# Tuning a nanobody against a PqqD family protein

The target is a PqqD family protein from Ignicoccus.

Target sequence: MLRAEGEVIRVEGNKALLRKGKRKFEMGLGALLLWEAFKEGATVEEVRAQIIALTGMSRDEAERIVHEFVSIGMKSGLIVAPSP

Starting nanobody, numbered sequentially along the chain: DVQLVESGGGSVQAGGSLRLSCAASGKTLRRLAVGWFRQAPGKEREGVAAGFFRFDITYYADSVKGRFTVSLDNAENTVYLQMNSLKPEDTALYYCAASDDSAAPPDDPEEYDYWGQGTQVTVSS

Computed backbone of the complex, before any changes:
């Protein structure tokens, strides 16, 4: 179970401005969609299924995209795993 | 395996603009974590801006937000740092860096594998 953490400061045009602690991020609307899919907690499998349903992309492509996004999010603090 | 070459540094008066370039060979920057770092005399190297360009995610240090923009020209395999409204405090040696770990934290220089030689930016009042 993974959860999106951070604060959407504003959305301007095709970009969103986010903050997590001292880190400030700008991301496109596609990345924001992925981040928000984890907002209330989700597994990678659940988000992958949502992305396939929304876009029609292959399961393998969705798996790569979600895995890479989660890796970036976890190292940046925008995605967190629950405490043990 | 990756060579990074910065250019575009120089001297400018406060309020001015400069654009730094970082041309890469060896690997496609779009698939790497790419960051700009700077070091002023007597200070530690600090992260300035970074890009995870496959996802259109960019990071900016609080001190440069709203003034600096990082971008990628994928066809030229070149990352840019547009620096506007420059202040004397921005005076530093600016480095382009990249990491094979496409998720490298944007403000941790220890996570970056490849570094350019640096380009000097000097902002006078």
């Amino acid at each position: 179970m993974l959860r999106a953490e951070g604060e959407v400061i504003r959305v301007e045009g095709n970009k969103a401005l986010l903050r997590k602690g001292k880190r400030k991020f700008e991301m496109g609307l596609g990345a924001l969609l992925l981040w928000e899919a984890f907002k209330e907690g989700a597994t990678v499998e659940e988000v992958r299924a949502q992305i396939i349903a929304l876009t029609g992309m292959s399961r393998d492509e969705a798996e790569r995209i979600v895995h890479e996004f989660v890796s970036i999010g976890m190292k940046s603090g925008l995605i967190v795993a629950p405490s043990p | 395996d990756v060579q990074l070459v910065e250019s575009g540094g120089g001297s400018v008066q406060a309020g001015g603009s400069l654009r730094l370039s970082c041309a890469a060979s060896g690997k496609t920057l779009r698939r790497l974590a790419v960051g700009w770092f700077r070091q002023a005399p007597g200070k530690e190297r600090e992260g300035v801006a970074a890009g995870f360009f496959r996802f259109d995610i960019t990071y900016y240090a609080d001190s440069v937000k709203g003034r600096f923009t990082v971008s990628l020209d994928n066809a030229e395999n070149t990352v840019y740092l547009q620096m506007n409204s420059l202040k004397p405090e921005d005076t530093a040696l600016y480095y382009c860096a990249a990491s094979d770990d496409s998720a490298a934290p944007p403000d941790d220089p220890e996570e970056y594998d490849y570094w350019g030689q640096g380009t000097q930016v000097t902002v006078s009042s």

All structures here are predictions, and each effect on binding is judged from how the modelled interface scores, with nothing measured experimentally.

## CDR2 and CDR3 against the target's helices

Round 1 makes the CDR2 mutation F52Y, which ranks far better than the starting design. The binder's Phe52 rests against Ile72, in a helix of the target, and Tyr52 does the same. Tyrosine keeps the flat ring that suits a nonpolar neighbor and adds a hydroxyl. No new hydrogen bond to the target appears, so the contacts leave the size of the gain unexplained. This design becomes the running best.

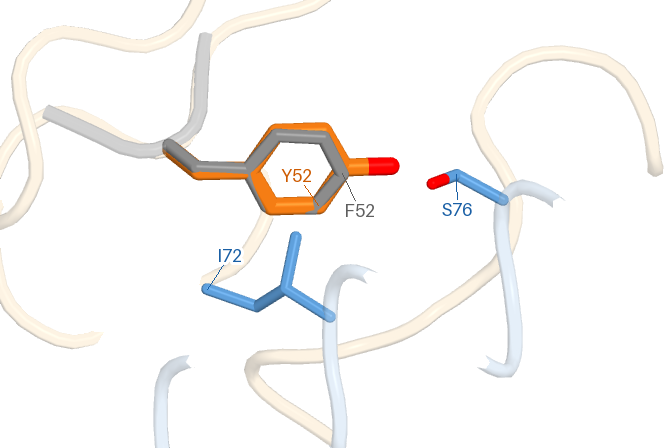
F52Y near the target's Ile72 and Ser76, with the old side chain in gray, the new one in orange and target residues in blue. Here and below, any dashes link polar atoms that lie close in one sampled model; only those that persist from model to model count as bonds in the text.

Round 2 combines R54V/F55M/S102P/P106I and ranks far worse, with no reliable placement of the nanobody. In the running best, CDR2's Arg54 forms a salt bridge with the target's Glu68, despite lying near the like-charged Arg64, and Phe55 nestles among the target's Ile65, Glu68, Phe69 and Ile72. In CDR3, Ser102 only grazes the target's Ile72, and Pro106 has no stable partner. Losing the salt bridge or the ring could be costly, as could moving a proline within the loop, but these effects cannot be separated. The set is dropped.

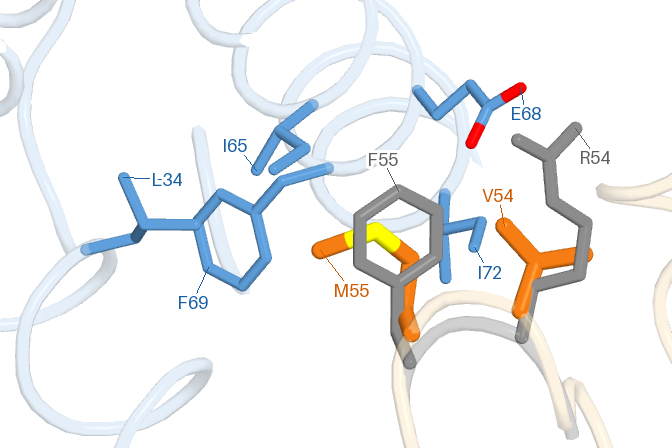
F55M and R54V beside the target's Leu34, Ile65, Glu68, Phe69 and Ile72.

In round 3, R31L/Y52R/S102P/P105A is computed to be strongly unfavorable, and the docking is again uncertain. The binder's Arg31, in CDR1, has no steady hold on the target, and Ser102 has very little. The other mutations alter established contacts: Tyr52 lies on the target's Ile72, and CDR3's Pro105 on its Lys75. Any of the four could contribute, and none is kept from this round.

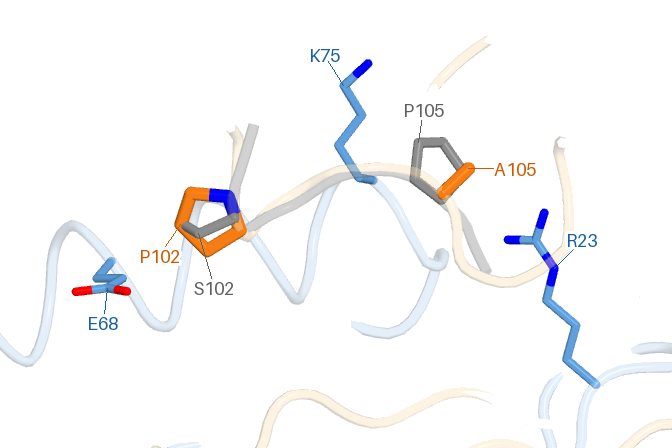
P105A and S102P with the target's Arg23, Glu68 and Lys75.

## The strand edge and the helical face

Round 4 tests I57V/T58H/P105D/D107Q, which ranks worse. In CDR2, Ile57 reaches the target's Met27, Ala31 and Phe69, while the shorter Val57 reaches only Met27. His58 keeps the backbone hydrogen bond that Thr58 makes with the target's Glu26 and adds another hydrogen bond to that residue.

In CDR3, the charge pairs are reshuffled. Asp105 gives up the proline's contact with the target's Lys75 and forms a salt bridge with its Arg23, which Gln107, unlike Asp107, only brushes. The binder's Glu111 also pairs with Lys75. The new polar contacts may not make up for the lost nonpolar packing, though no single mutation can be blamed. The running best stands.

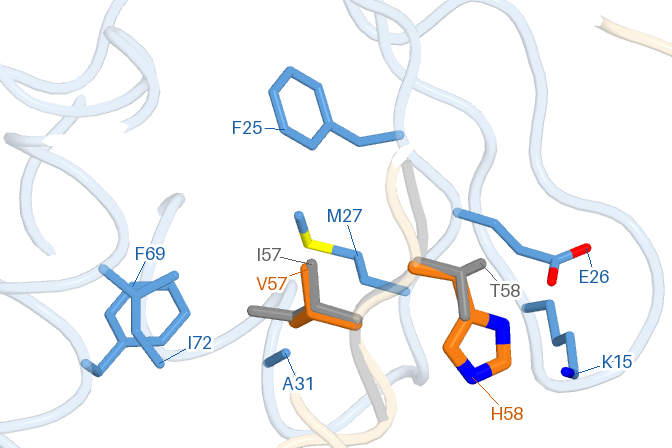
I57V and T58H near the target's Phe25, Glu26, Met27, Ala31 and Phe69.

A103V, the only mutation in round 5, ranks far worse. CDR3's Ala103 sits against Ser71 and Ile72 on the target's helix, and with valine there the model finds no convincing complex. A methyl group probably fills the available space, so a branched side chain would push the loop away. Alanine stays.

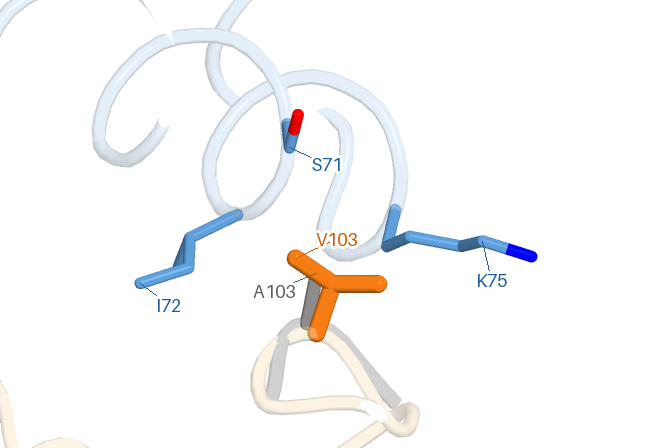
A103V facing the target's Ser71, Ile72 and Lys75.

For round 6, F55Y/D56G/T58V/P106L is computed to be highly unfavorable, leaving no dependable binding pose. Tyr55 brings a hydroxyl to the largely nonpolar site that Phe55 occupies, around the target's Ile65, Phe69 and Ile72. Gly56 removes the salt bridge from Asp56 to the target's Lys15 and may loosen a backbone that hydrogen-bonds to its Gly28. The binder's Thr58 pairs with the target's Glu26 through the backbone, which valine could in principle also do, and Pro106 has no regular contact. The cause cannot be pinned down, and all four are discarded.

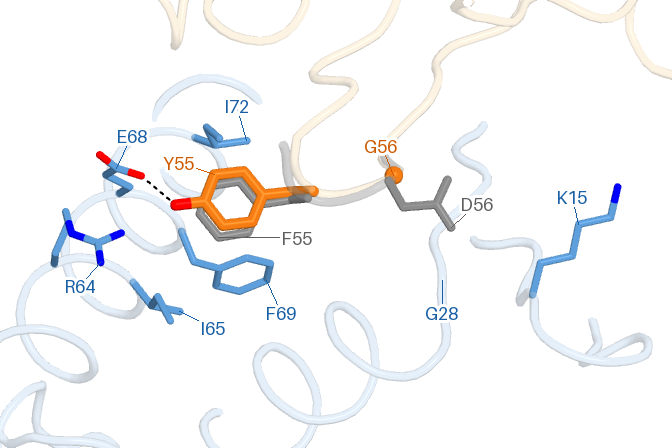
F55Y and D56G with the target's Lys15, Gly28, Ile65, Glu68, Phe69 and Ile72.

## Position 52 and the target's Ile72

Round 7 tries Y52R alone, and it ranks far worse. The ring that covers the target's Ile72 gives way to a flexible, charged side chain, and the complex is no longer predicted with confidence. An isoleucine offers nothing to offset that charge. This mutation would have been enough to account for the result of round 3, although that does not clear its companions. Tyr52 is retained.

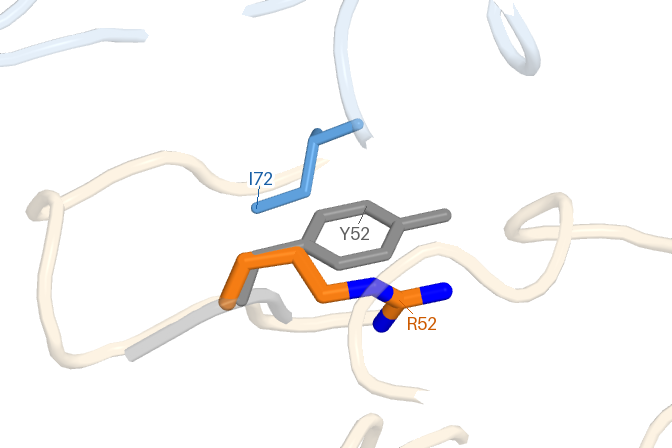
Y52R next to the target's Ile72.

Y52L follows in round 8 and is also computed to be strongly unfavorable. Leucine is chemically a reasonable partner for the target's Ile72, yet no trustworthy pose emerges. Since phenylalanine and tyrosine both support a modelled complex while leucine and arginine do not, the position seems to need the breadth of an aromatic ring. Tyr52 remains in the running best.

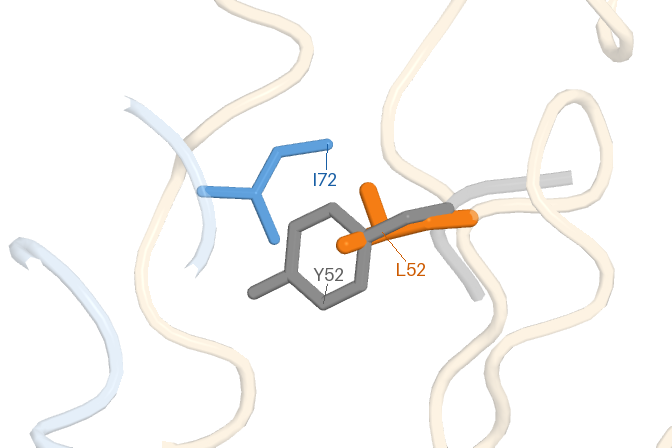
Y52L next to the target's Ile72.

## CDR3 beside the target's Lys75 and Ser76

Round 9 tries P105A alone, which ranks far better. Where the binder's Pro105 leans on the target's Lys75, Ala105 scarcely reaches it, but the neighboring contacts shift. The binder's Pro106 now settles against the target's Ser76, and Glu111 replaces Asp101 as the binder's salt-bridge partner for Lys75.

Removing one of two consecutive prolines may let the loop find a better fit. The swap of salt bridges is unlikely to be the whole explanation, since Glu111 also pairs with Lys75 in round 4. P105A was part of the round 3 set, which shows how a group of mutations can conceal a useful one. It is carried forward into the running best.

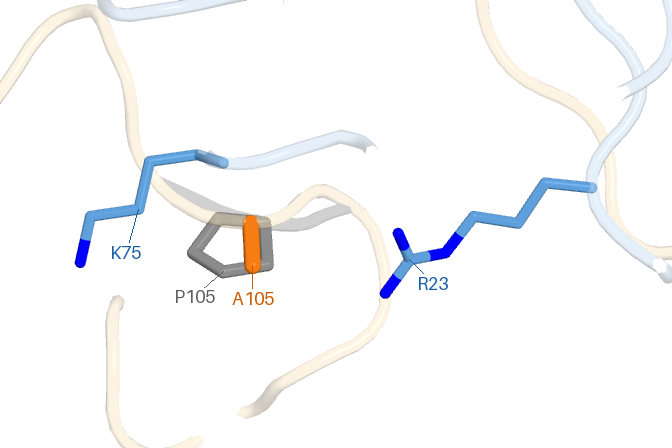
P105A with the target's Arg23 and Lys75.

With P106Y in round 10, the design ranks far worse. The binder's Pro106 touches the target's Ser76, whereas Tyr106 finds no lasting contact. The binder's Asp101 regains its salt bridge with Lys75, but the framework loses ground: Tyr60 no longer hydrogen-bonds to the backbone of the target's Lys24 or lies against its Glu26, and Lys65 leaves Lys24. A bulky ring in place of the compact proline may shift how the whole nanobody sits. The mutation is set aside.

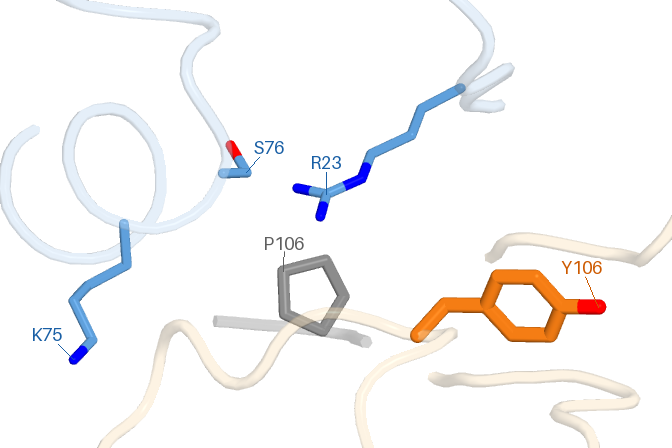
P106Y near the target's Arg23, Lys75 and Ser76.

## The target's Arg23, Phe25 and Glu68, and the outlying CDR1

The mutation in round 11, Y59K, is computed to be very unfavorable. CDR2's Tyr59 lies across Arg23 and Phe25 on a strand of the target, and the lysine variant has no well-defined docking. Lysine probably both loses the ring's packing and brings a positive charge up to the target's Arg23 and Lys24. The running best keeps Tyr59.

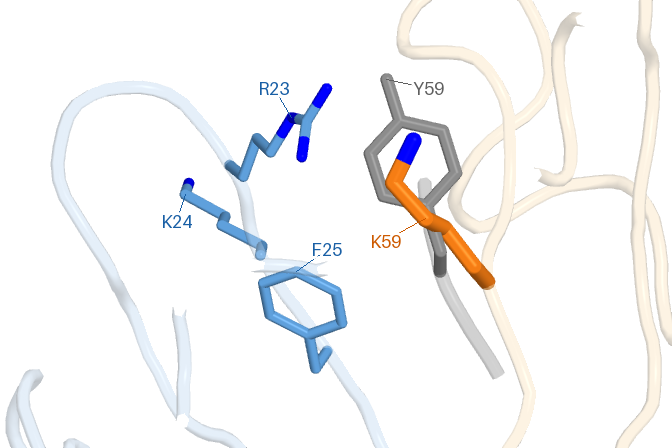
Y59K beside the target's Arg23, Lys24 and Phe25.

Round 12 introduces T28P in CDR1 and ranks about the same as the running best. Neither Thr28 nor Pro28 makes a steady contact with the target, which fits the neutral result. The mutation is not adopted.

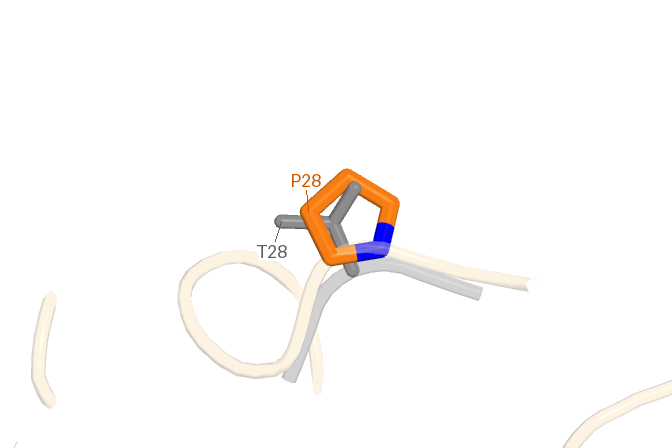
T28P, with no target residue close enough to be drawn.

S102R, in round 13, ranks far worse. CDR3's Ser102 just skims the target's Glu68 and Ile72, while Arg102 forms a salt bridge with Glu68. That contact does not explain the drop. The long side chain may crowd the loop or compete with the binder's Arg54 for the same glutamate. An added salt bridge is no guarantee of a better design, and Ser102 stays.

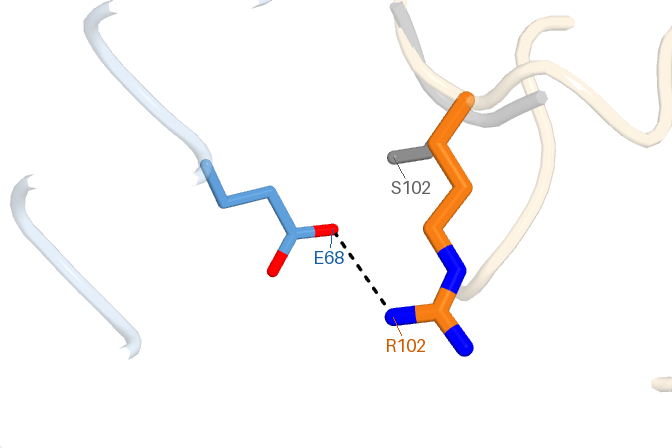
S102R and the target's Glu68.

Round 14 tests Y59W, and the computed effect is strongly unfavorable. Trp59 still meets the target's Phe25 but loses the contact that Tyr59 has with Arg23. Elsewhere, the binder's Lys65 parts from the target's Lys24, and its Pro106 from Ser76. Taken with the lysine result, this suggests a site that suits a ring of tyrosine's size, with the larger indole displacing its neighbors. Tyr59 is kept.

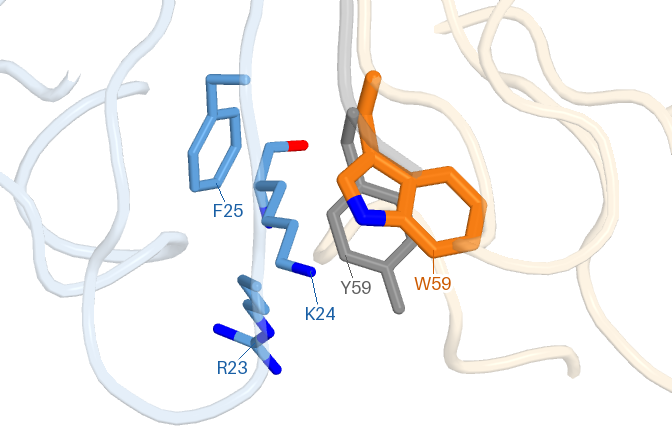
Y59W beside the target's Arg23, Lys24 and Phe25.

In round 15, P106N ranks far worse. The binder's Pro106 rests on the target's Ser76, and with asparagine in its place the prediction cannot settle on a complex. A small polar residue and a large aromatic one have now both ranked poorly here, which points to proline's rigid backbone or compact nonpolar ring as the useful feature. The proline remains.

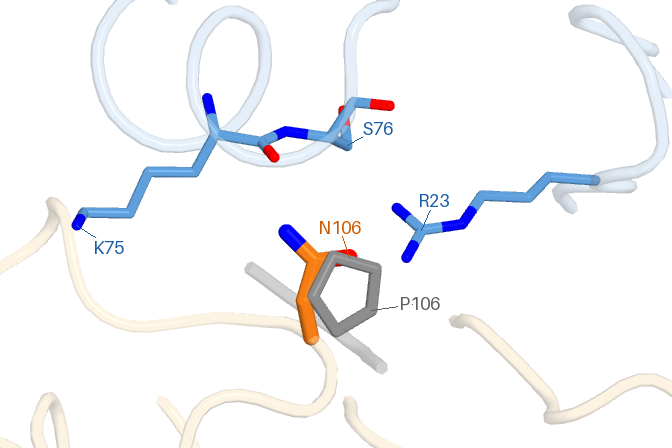
P106N near the target's Arg23, Lys75 and Ser76.

## The nonpolar patch around the target's Phe69

Round 16 makes the CDR2 mutation I57N, computed to be highly unfavorable. The binder's Ile57 tucks in among the target's Met27, Ala31 and Phe69, and the asparagine variant yields no credible pose. An amide in these nonpolar surroundings would likely shed water without finding hydrogen-bond partners. Ile57 stays, and the result is consistent with the reduced packing of Val57 in round 4.

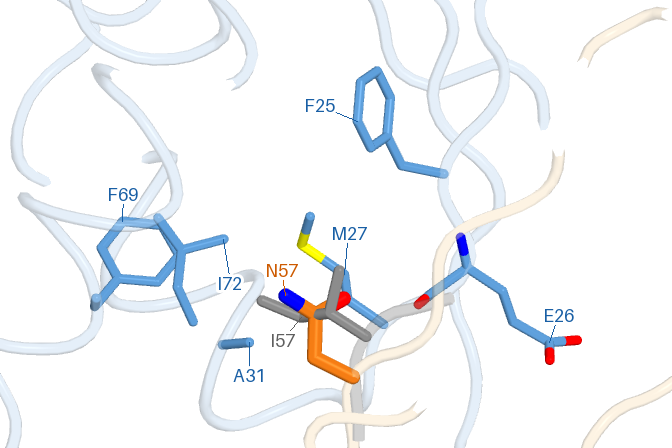
I57N among the target's Phe25, Glu26, Met27, Ala31, Phe69 and Ile72.

Round 17 combines R31S/F55L/S99A/D100R and ranks better. Binder positions 31, in CDR1, and 99 and 100, in CDR3, have no steady target contact before or after. Leu55 keeps the contacts that Phe55 has with the target's Glu68 and Phe69 but gives up those with Leu34, Ile65 and Ile72. Nearby, the binder's Asp56 gains a hydrogen bond to the backbone of the target's Gly28, and Ile57 loses touch with Met27.

The smaller leucine may let CDR2 sit differently, or the other mutations may act through loop shape or charge. None is tested alone, so the credit belongs to the set, and all four are carried forward.

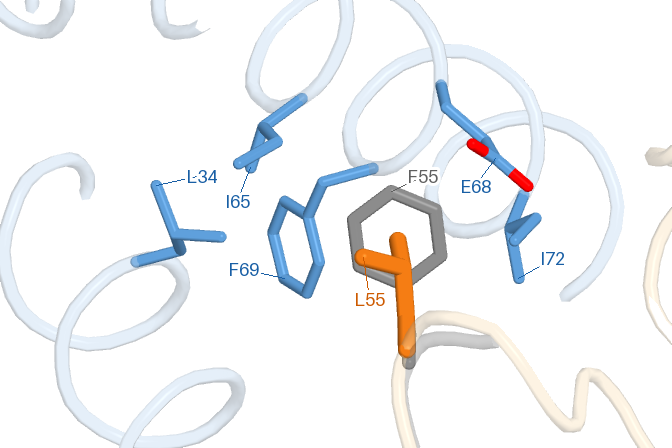
F55L with the target's Leu34, Ile65, Glu68, Phe69 and Ile72.

## The resulting complex

The best design overall carries R31S/F52Y/F55L/S99A/D100R/P105A. It ranks far better than the starting nanobody, and its interface is predicted with confidence.

Final sequence: DVQLVESGGGSVQAGGSLRLSCAASGKTLRSLAVGWFRQAPGKEREGVAAGYFRLDITYYADSVKGRFTVSLDNAENTVYLQMNSLKPEDTALYYCAAARDSAAAPDDPEEYDYWGQGTQVTVSS

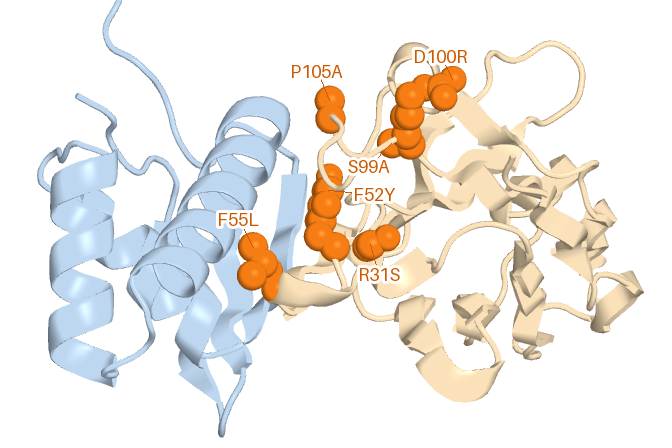
The whole final complex, with the target in pale blue, the binder in pale orange and the side chains that differ from the start as orange spheres.

## What this target wants from a binder

The predictions favor a binder whose CDR2 spans the target's strand edge and its helices. Along the strand, the backbones of binder residues 56, 58 and 60 hydrogen-bond to the target's Gly28, Glu26 and Lys24, while Tyr59 covers its Arg23 and Phe25. On the helical side, they favor an aromatic ring at 52 against the target's Ile72, with tyrosine the best tried, and isoleucine at 57 against its Ala31 and Phe69. Position 55 accommodates either phenylalanine or, in the context of round 17, leucine.

In CDR3, the models prefer small residues close to the helix: serine at 102 and alanine at 103 and 105, followed by a proline at 106 that ends up against the target's Arg23, Phe25 and Ser76. Complementary charges surround this core. The binder's Asp56, Asp62, Asp107 and Glu111 pair with the target's Lys15, Lys24, Arg23 and Lys75 respectively, and its Arg54 pairs with Glu68, although none of these pairs is tested by a single mutation.

The predictions argue against leucine or arginine at 52, a polar residue at 57, lysine or tryptophan at 59, added bulk at 102 or 103, and replacing Pro106. At this site they tend to reward a close fit of shape over extra size or an extra salt bridge.